The nanobody covers a patch of a YdhG-like domain-containing protein from Bacteroidota, where several strands are bordered by short helical stretches and loops. The patch mixes hydrophobic, polar and charged side chains.

Target: MAQMSVNDILARYDEKIALLASQLRKFILDELKDIREIPDDSANIIGYGYGTGYKDMICTILLSKKGVKLGFYKGSELPDPNNILIGTGKIHRFAEIKSAPGIADPALKKMLIAAVAAHKKRQA

Starting nanobody: EVQLVESGGGLVQAGGSLRLSCAASGSDDFFFSMGWYRQAPGKQRVVVASIPFNGEEKYSNSVKGRFTISRDNAKNTVYLQMNSLKPEDTAVYYCWLGMFGERKYWGQGTQVTVSS

Computed backbone of the complex, before any changes:
């Protein structure tokens, strides 16, 4: 099941990282109505999209031993007035999630909303 | 669509080294995972190594300490450095590059033959 796969990915990381990723997960599911959650065990990520394909992706939770990032599909095209996005690739950008208060930052919610709007525009 | 070009296979004596590479073309897509499988004659395709974007490499027990996987994200390329090669490493080696969800791209395979 998708829930069991998510827990398997989280179990690879220490308690602090797993808890932070779980808090981010709850935030994403609360904000993005009817979004699909797709764990990817081989990549150590949890993907979120309105569909099952790569081009349907809105965002991803990326875990590592160093912390948690929220990745944005085509983040290079999103408005980022508060400069929360990092990354050097052509397409993807990431926000570092350093703490639970960081999840509550209004800039993060605004970025999620912008990512959904950009997805809808691509579907038009 | 994405096409994978594998290179670096060949014939090598036991104890020798080879470096496999596999490059994706036709897309600027982001690959969250990359890896190698191999298939020896008459056997099932088995995992060799994989590398997710976070760099936390995974290896089968049969190749740990001898093989090193790496990736160049700017070139969408995955590498497999194979040292201390043994005859049992003889196989067709297949790269794969994984996108989000169920979608993976597979190479056509490259032959590695290790003579004793």
């Amino acid at each position: 099941m998708a829930q069991m796969s998510v827990n398997d990915i989280l179990a690879r990381y220490d308690e602090k990282i797993a808890l932070l990723a779980s808090q981010l997960r709850k935030f994403i599911l609360d904000e993005l109505k009817d979004i699909r959650e797709i764990p990817d065990d081989s990549a150590n990520i949890i993907g979120y999209g309105y569909g099952t394909g790569y081009k349907d992706m809105i965002c991803t939770i990326l875990l590592s031993k160093k912390g948690v990032k929220l990745g944005f599909y085509k983040g290079s095209e999103l408005p980022d007035p508060n400069n929360i996005l990092i990354g050097t690739g052509k397409i993807h950008r990431f926000a570092e999630i350093k703490s639970a208060p960081g999840i509550a930052d209004p800039a993060l919610k605004k970025m999620l909303i912008a990512a959904v709007a950009a997805h809808k525009k691509r579907q038009a | 669509e994405v096409q994978l070009v594998e290179s670096g296979g060949g014939l090598v004596q036991a104890g020798g080294s080879l470096r496999l590479s596999c490059a994706a073309s036709g897309s600027d897509d982001f690959f969250f995972s990359m890896g190698w499988y191999r298939q020896a004659p008459g056997k099932q395709r088995v995992v060799v190594a994989s590398i997710p974007f976070n760099g936390e490499e995974k290896y089968s027990n049969s190749v740990k300490g001898r093989f090193t996987i790496s990736r160049d994200n700017a070139k969408n390329t995955v590498y497999l450095q194979m040292n201390s090669l043994k005859p049992e490493d003889t196989a067709v080696y297949y790269c794969w590059l994984g996108m989000f969800g169920e979608r993976k791209y597979w190479g056509q395979g490259t032959q590695v033959t290790v003579s004793s």

Structures and outcomes alike are computed, so every statement about binding is a prediction from a modelled interface. Numbering runs sequentially along each chain, without an antibody scheme. Substitutions are always in the nanobody, and each mutant is compared with the parent, the best design so far.

## Mutant 1

What follows from changing aspartate 29 to phenylalanine in CDR1?

Result: The mutant ranks worse. Asp29 lies against target Tyr54 in the parent, but the mutant cannot be placed reliably, so contacts cannot explain the loss.

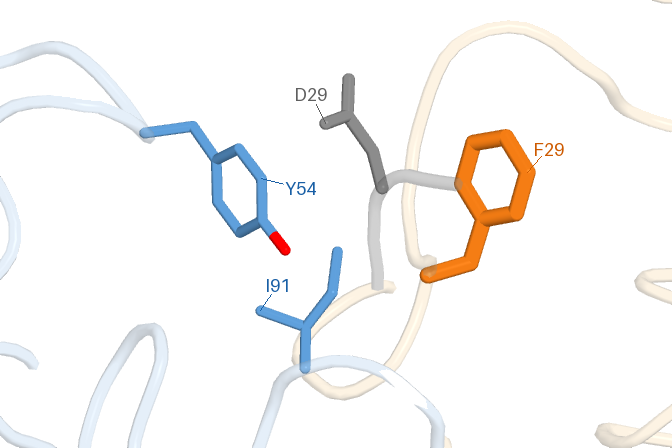
Aspartate 29 to phenylalanine, overlaid on the parent's pose near target Tyr54 and Ile91, with the old side chain gray, the new orange and target residues blue. These views use one predicted model apiece and draw its polar contacts as dashes; the description keeps to bonds found in a majority of the models.

## Mutant 2

What if aspartate 28 to isoleucine accompanies aspartate 29 to phenylalanine?

Result: Predicted binding is greatly reduced. Isoleucine cannot reproduce Asp28's salt bridge to target Lys90, which may contribute, but the pose is again too uncertain to interpret.

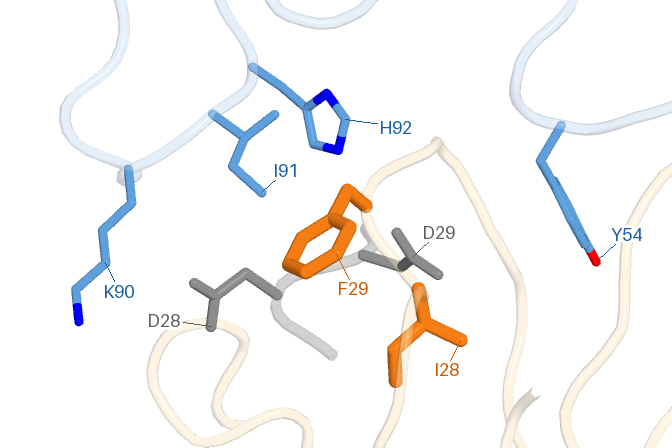
Aspartate 28 to isoleucine and aspartate 29 to phenylalanine, with target Tyr54, Lys90, Ile91 and His92.

## Mutant 3

How does glycine 101 to arginine, in CDR3, affect the complex?

Result: It is predicted to stabilize the complex, and this mutant becomes the parent. Glycine only grazes target Asp40, whereas arginine packs against target Ile38 and Asp40 and hydrogen-bonds to the latter through its backbone. The added contact apparently outweighs losses in CDR1, including Asp28's salt bridge.

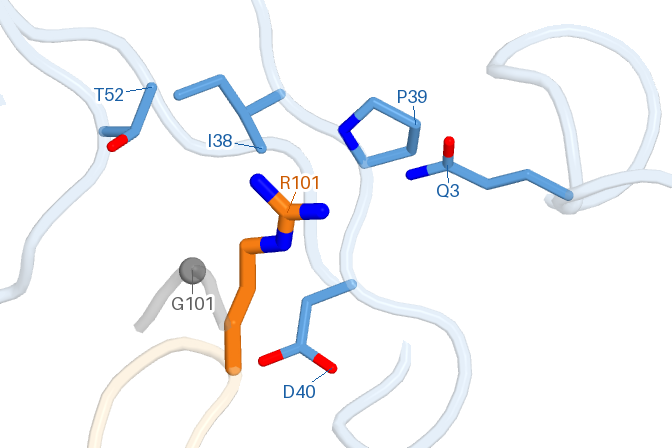
Glycine 101 to arginine, with target Ile38, Pro39, Asp40 and Thr52.

## Mutant 4

How does this parent respond to aspartate 29 to phenylalanine?

Result: The modelled interface deteriorates. Asp29 now rests on target Gly89 and Lys90 and hydrogen-bonds to the Lys90 backbone. The ring cannot accept that bond and finds no stable contact. The nanobody shifts, and Arg101 loses its contact with target Ile38 and its bond to Asp40.

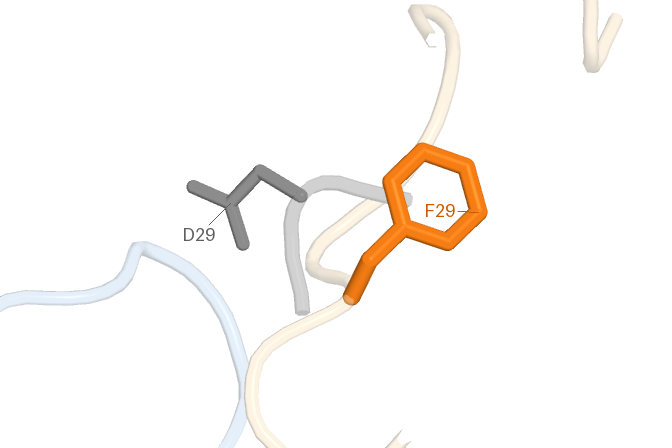
Aspartate 29 to phenylalanine, with the parent overlaid on the new pose and no target residue near enough to draw.

## Mutant 5

What about aspartate 29 to phenylalanine together with phenylalanine 31 to proline?

Result: This pair ranks worse. Phe31 has no lasting target contact, and proline only brushes target Ile45 and Leu62. The pose shifts and Arg101 loses the same contacts as before, suggesting that proline does not make up for the missing Asp29.

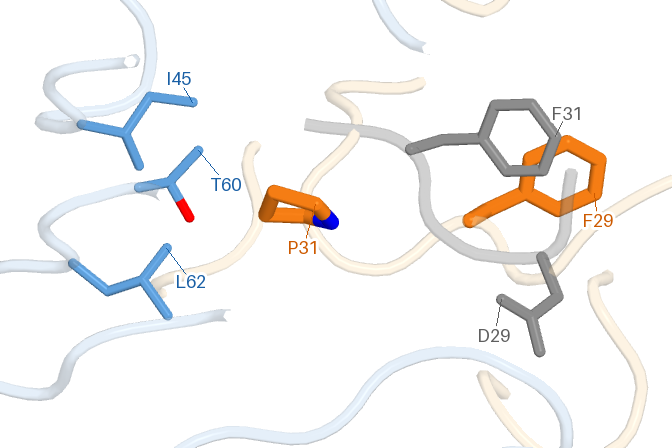
Aspartate 29 to phenylalanine and phenylalanine 31 to proline, with the parent overlaid on the new pose near target Ile45, Thr60 and Leu62.

## Mutant 6

What happens with phenylalanine 30 to tryptophan and phenylalanine 100 to leucine?

Result: The mutant is less likely to bind, by the model. Trp30 keeps target His92 but loses Phe94. In CDR3, the smaller Leu100 keeps target Ile38, Ile45, Gly47 and Met57 but loses Asp40 and Tyr54. Either loss of packing could be responsible.

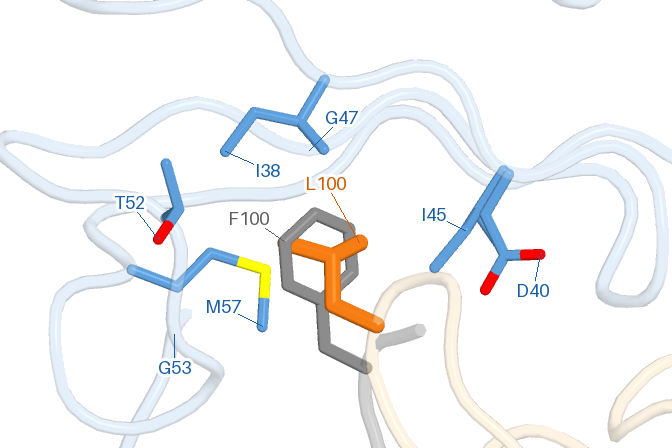
Phenylalanine 100 to leucine, with target Ile38, Asp40, Ile45, Gly47 and Met57.

## Mutant 7

What does phenylalanine 30 to proline do?

Result: It is predicted to destabilize the complex. Phe30 packs against target His92 and Phe94, while proline touches Tyr54 and His92. Its short ring probably cannot replace the aromatic contact on the target's strand, and it also constrains the loop's backbone.

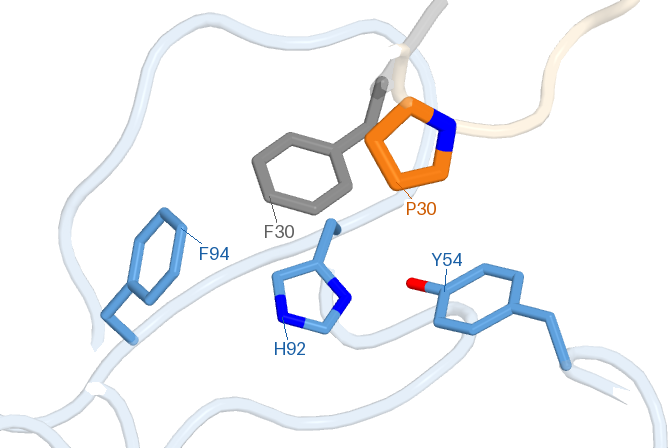
Phenylalanine 30 to proline, with target Tyr54, His92 and Phe94.

## Mutant 8

How do phenylalanine 32 to proline and serine 33 to tyrosine fare in CDR1?

Result: Predicted binding is reduced. Of Phe32's target partners, Ile45, Tyr54, Met57 and Thr60, proline retains only Ile45. Tyr33 packs against target Ser42 and Ala43, where serine only skims Ser42. Lost packing, loop strain or tyrosine's bulk might each matter.

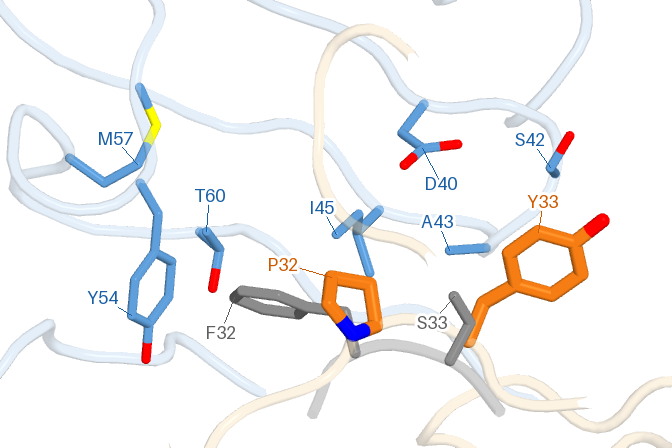
Phenylalanine 32 to proline and serine 33 to tyrosine, with target Ser42, Ala43, Ile45, Tyr54, Met57 and Thr60.

## Mutant 9

What comes of phenylalanine 32 to valine with glycine 98 to arginine?

Result: The modelled interface improves, and both substitutions enter the parent. Val32 trades the ring's broad contact for packing on target Ala43 and Ile45. Where Gly98 in CDR3 has no steady partner, arginine forms a salt bridge with target Asp40 and a hydrogen bond with Ser42. Charge pairing is a plausible source of the gain, though neither substitution is tested alone.

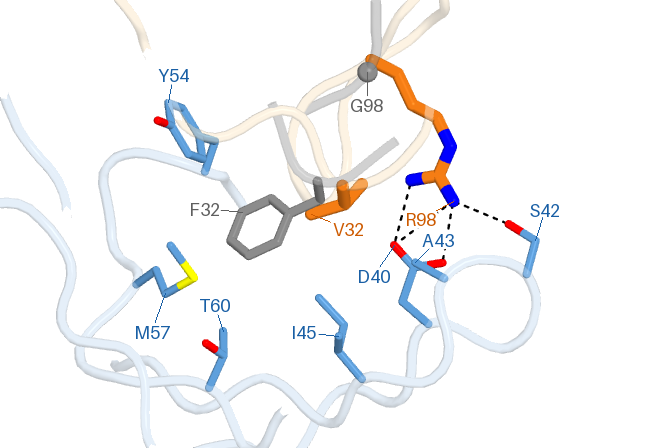
Phenylalanine 32 to valine and glycine 98 to arginine, with target Asp40, Ser42, Ala43, Ile45 and Met57.

## Mutant 10

In this background, what is the effect of aspartate 29 to phenylalanine?

Result: The mutant ranks far worse. Asp29 now hydrogen-bonds to the backbone of target Lys90, Ile91 and His92, and to the His92 side chain. Phenylalanine merely grazes target Tyr54 and Ile91, and the pose moves. The aspartate appears to anchor CDR1 to this loop, as carboxylates often do by gathering backbone NH groups.

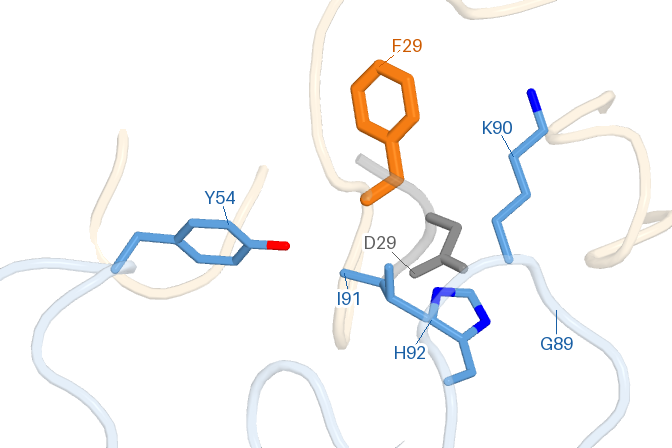
Aspartate 29 to phenylalanine, with target Tyr54, Gly89, Lys90, Ile91 and His92.

## Mutant 11

And phenylalanine 30 to leucine?

Result: The modelled interface deteriorates sharply. Phe30 spans target Met57, Leu62, His92 and Phe94. Leucine packs only on Tyr54 and His92, and its backbone hydrogen bonds to those two evidently do not compensate. Hydrophobicity alone seems insufficient without the ring's shape and reach.

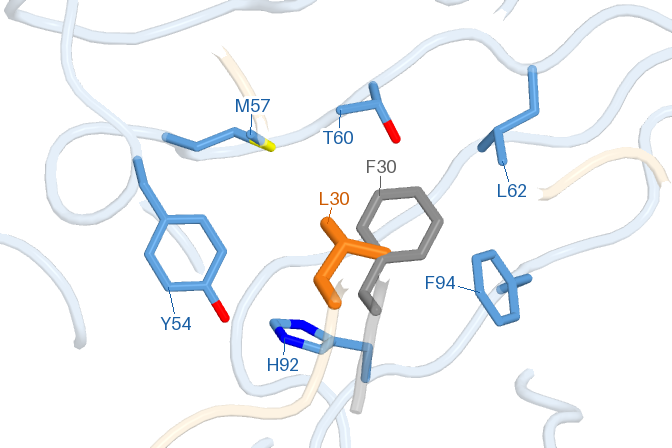
Phenylalanine 30 to leucine, with target Tyr54, Met57, Leu62, His92 and Phe94.

## Mutant 12

How does phenylalanine 53 to leucine, in CDR2, compare with the parent?

Result: Predicted binding is essentially unchanged, and the parent stays. Both side chains pack against target Leu62 and Phe94, so an aliphatic group appears to serve as well as a ring here.

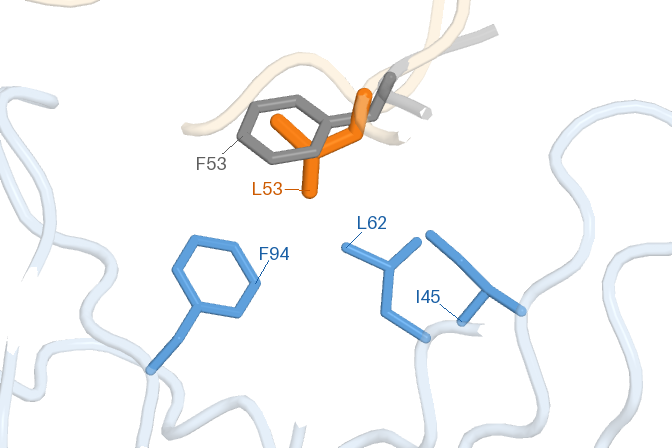
Phenylalanine 53 to leucine, with target Ile45, Leu62 and Phe94.

## Mutant 13

What does serine 33 to valine do?

Result: The mutant is more likely to bind, by the model, and becomes the parent. Ser33 has no persistent target contact, whereas valine packs against Ala43 in a target helix. A compact nonpolar group probably suits that exposed methyl, even though Asp29 loses its bond to the target His92 side chain.

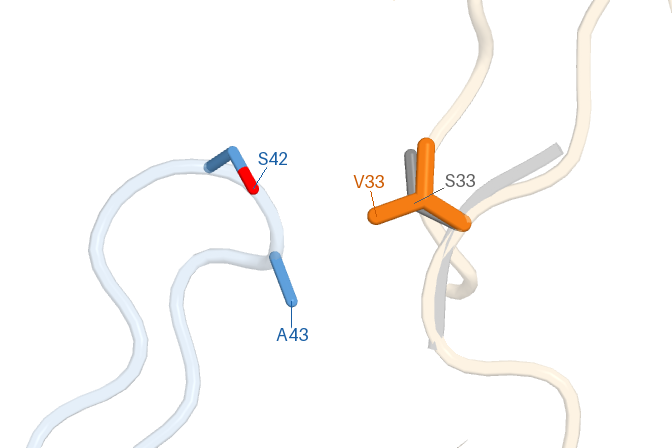
Serine 33 to valine, with target Ser42 and Ala43.

## Mutant 14

With Val33 in place, what follows from phenylalanine 30 to proline?

Result: The mutant ranks worse. Proline keeps target His92 and picks up Tyr54, but gives up Ile45, Leu62 and Phe94. Uncovering that hydrophobic strand surface is the likely cost.

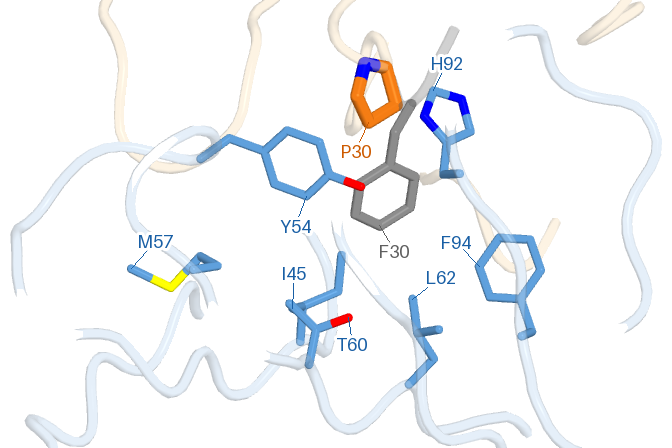
Phenylalanine 30 to proline, with target Ile45, Tyr54, Leu62, His92 and Phe94.

## Mutant 15

What if phenylalanine 53 to leucine is paired with glycine 55 to glutamate?

Result: The mutant ranks about level with the parent, which is kept. Leu53 again preserves the packing on target Leu62 and Phe94. Neither Gly55 nor Glu55 engages the target consistently, which may explain why the added charge matters little.

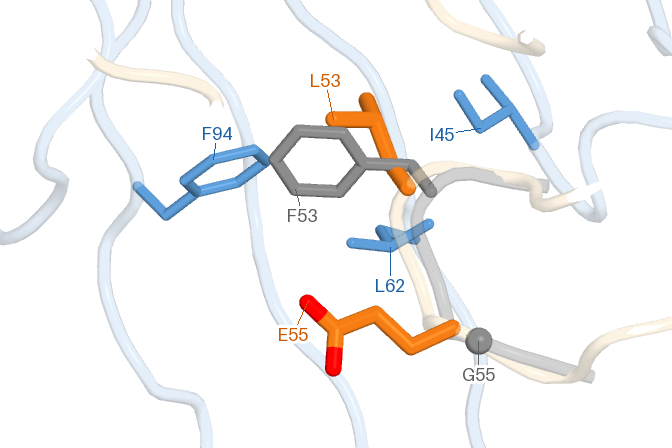
Phenylalanine 53 to leucine and glycine 55 to glutamate, with target Ile45, Leu62 and Phe94.

## Mutant 16

How do aspartate 29 to phenylalanine and phenylalanine 30 to proline behave together?

Result: They are predicted to destabilize the complex severely. Phe29 forfeits the hydrogen bonds to the backbone of target Lys90, Ile91 and His92. Pro30 touches target His92 and Phe94 but loses Ile45 and Leu62. CDR1 thus seems to give up its polar anchor and much of its packing at once.

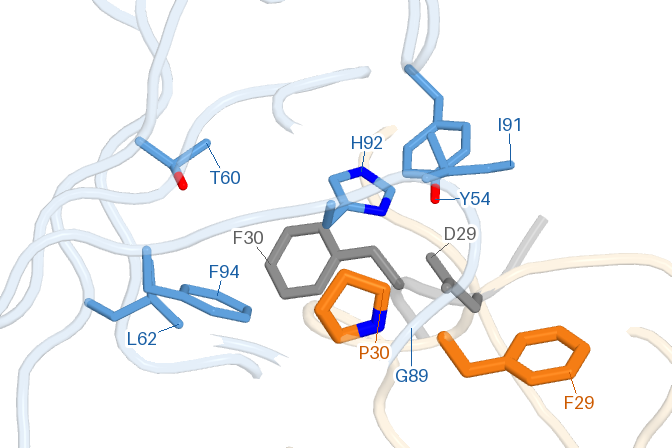
Aspartate 29 to phenylalanine and phenylalanine 30 to proline, with target Leu62, Gly89, Ile91, His92 and Phe94.

## What the target wants

The best design is mutant 13, which carries Val32, Val33, Arg98 and Arg101. It ranks far better than the start, and its interface is predicted with confidence.

Final nanobody: EVQLVESGGGLVQAGGSLRLSCAASGSDDFFVVMGWYRQAPGKQRVVVASIPFNGEEKYSNSVKGRFTISRDNAKNTVYLQMNSLKPEDTAVYYCWLRMFRERKYWGQGTQVTVSS

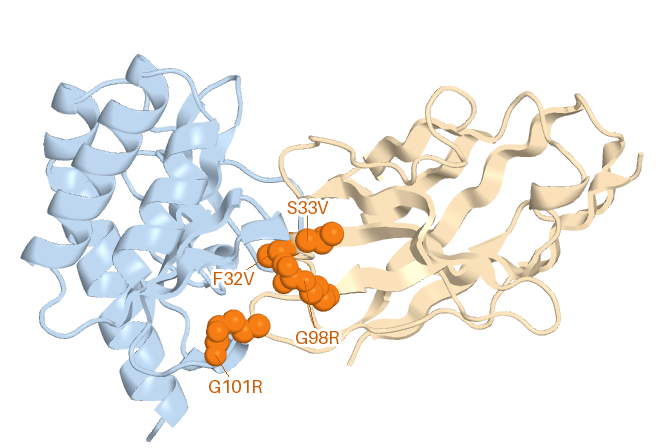
The final complex, with the target pale blue, the nanobody pale orange and the substituted side chains as orange spheres.

In CDR1, the predictions favor aspartate at 29, bonded to the target backbone from Lys90 to His92, and phenylalanine at 30, covering target Ile45, Leu62, His92 and Phe94. Compact valines at 32 and 33 suit target Ala43, with the clearer evidence at 33.

In CDR3, they favor arginine at 101 against target Ile38. They also support arginine at 98 facing target Asp40 and Ser42, and keeping Phe100 over target Ile38, Gly47 and Met57, though both positions change only in pairs.

In CDR2, position 53 accepts phenylalanine or leucine against target Leu62 and Phe94. The nanobody's Asn54 and Glu56 hydrogen-bond to target Tyr13 but are untested.

The predictions argue against phenylalanine at 29 and leucine or proline at 30. Tryptophan at 30, proline at 31 or 32, tyrosine at 33 and isoleucine at 28 appear only in combinations that rank worse, so they call for caution.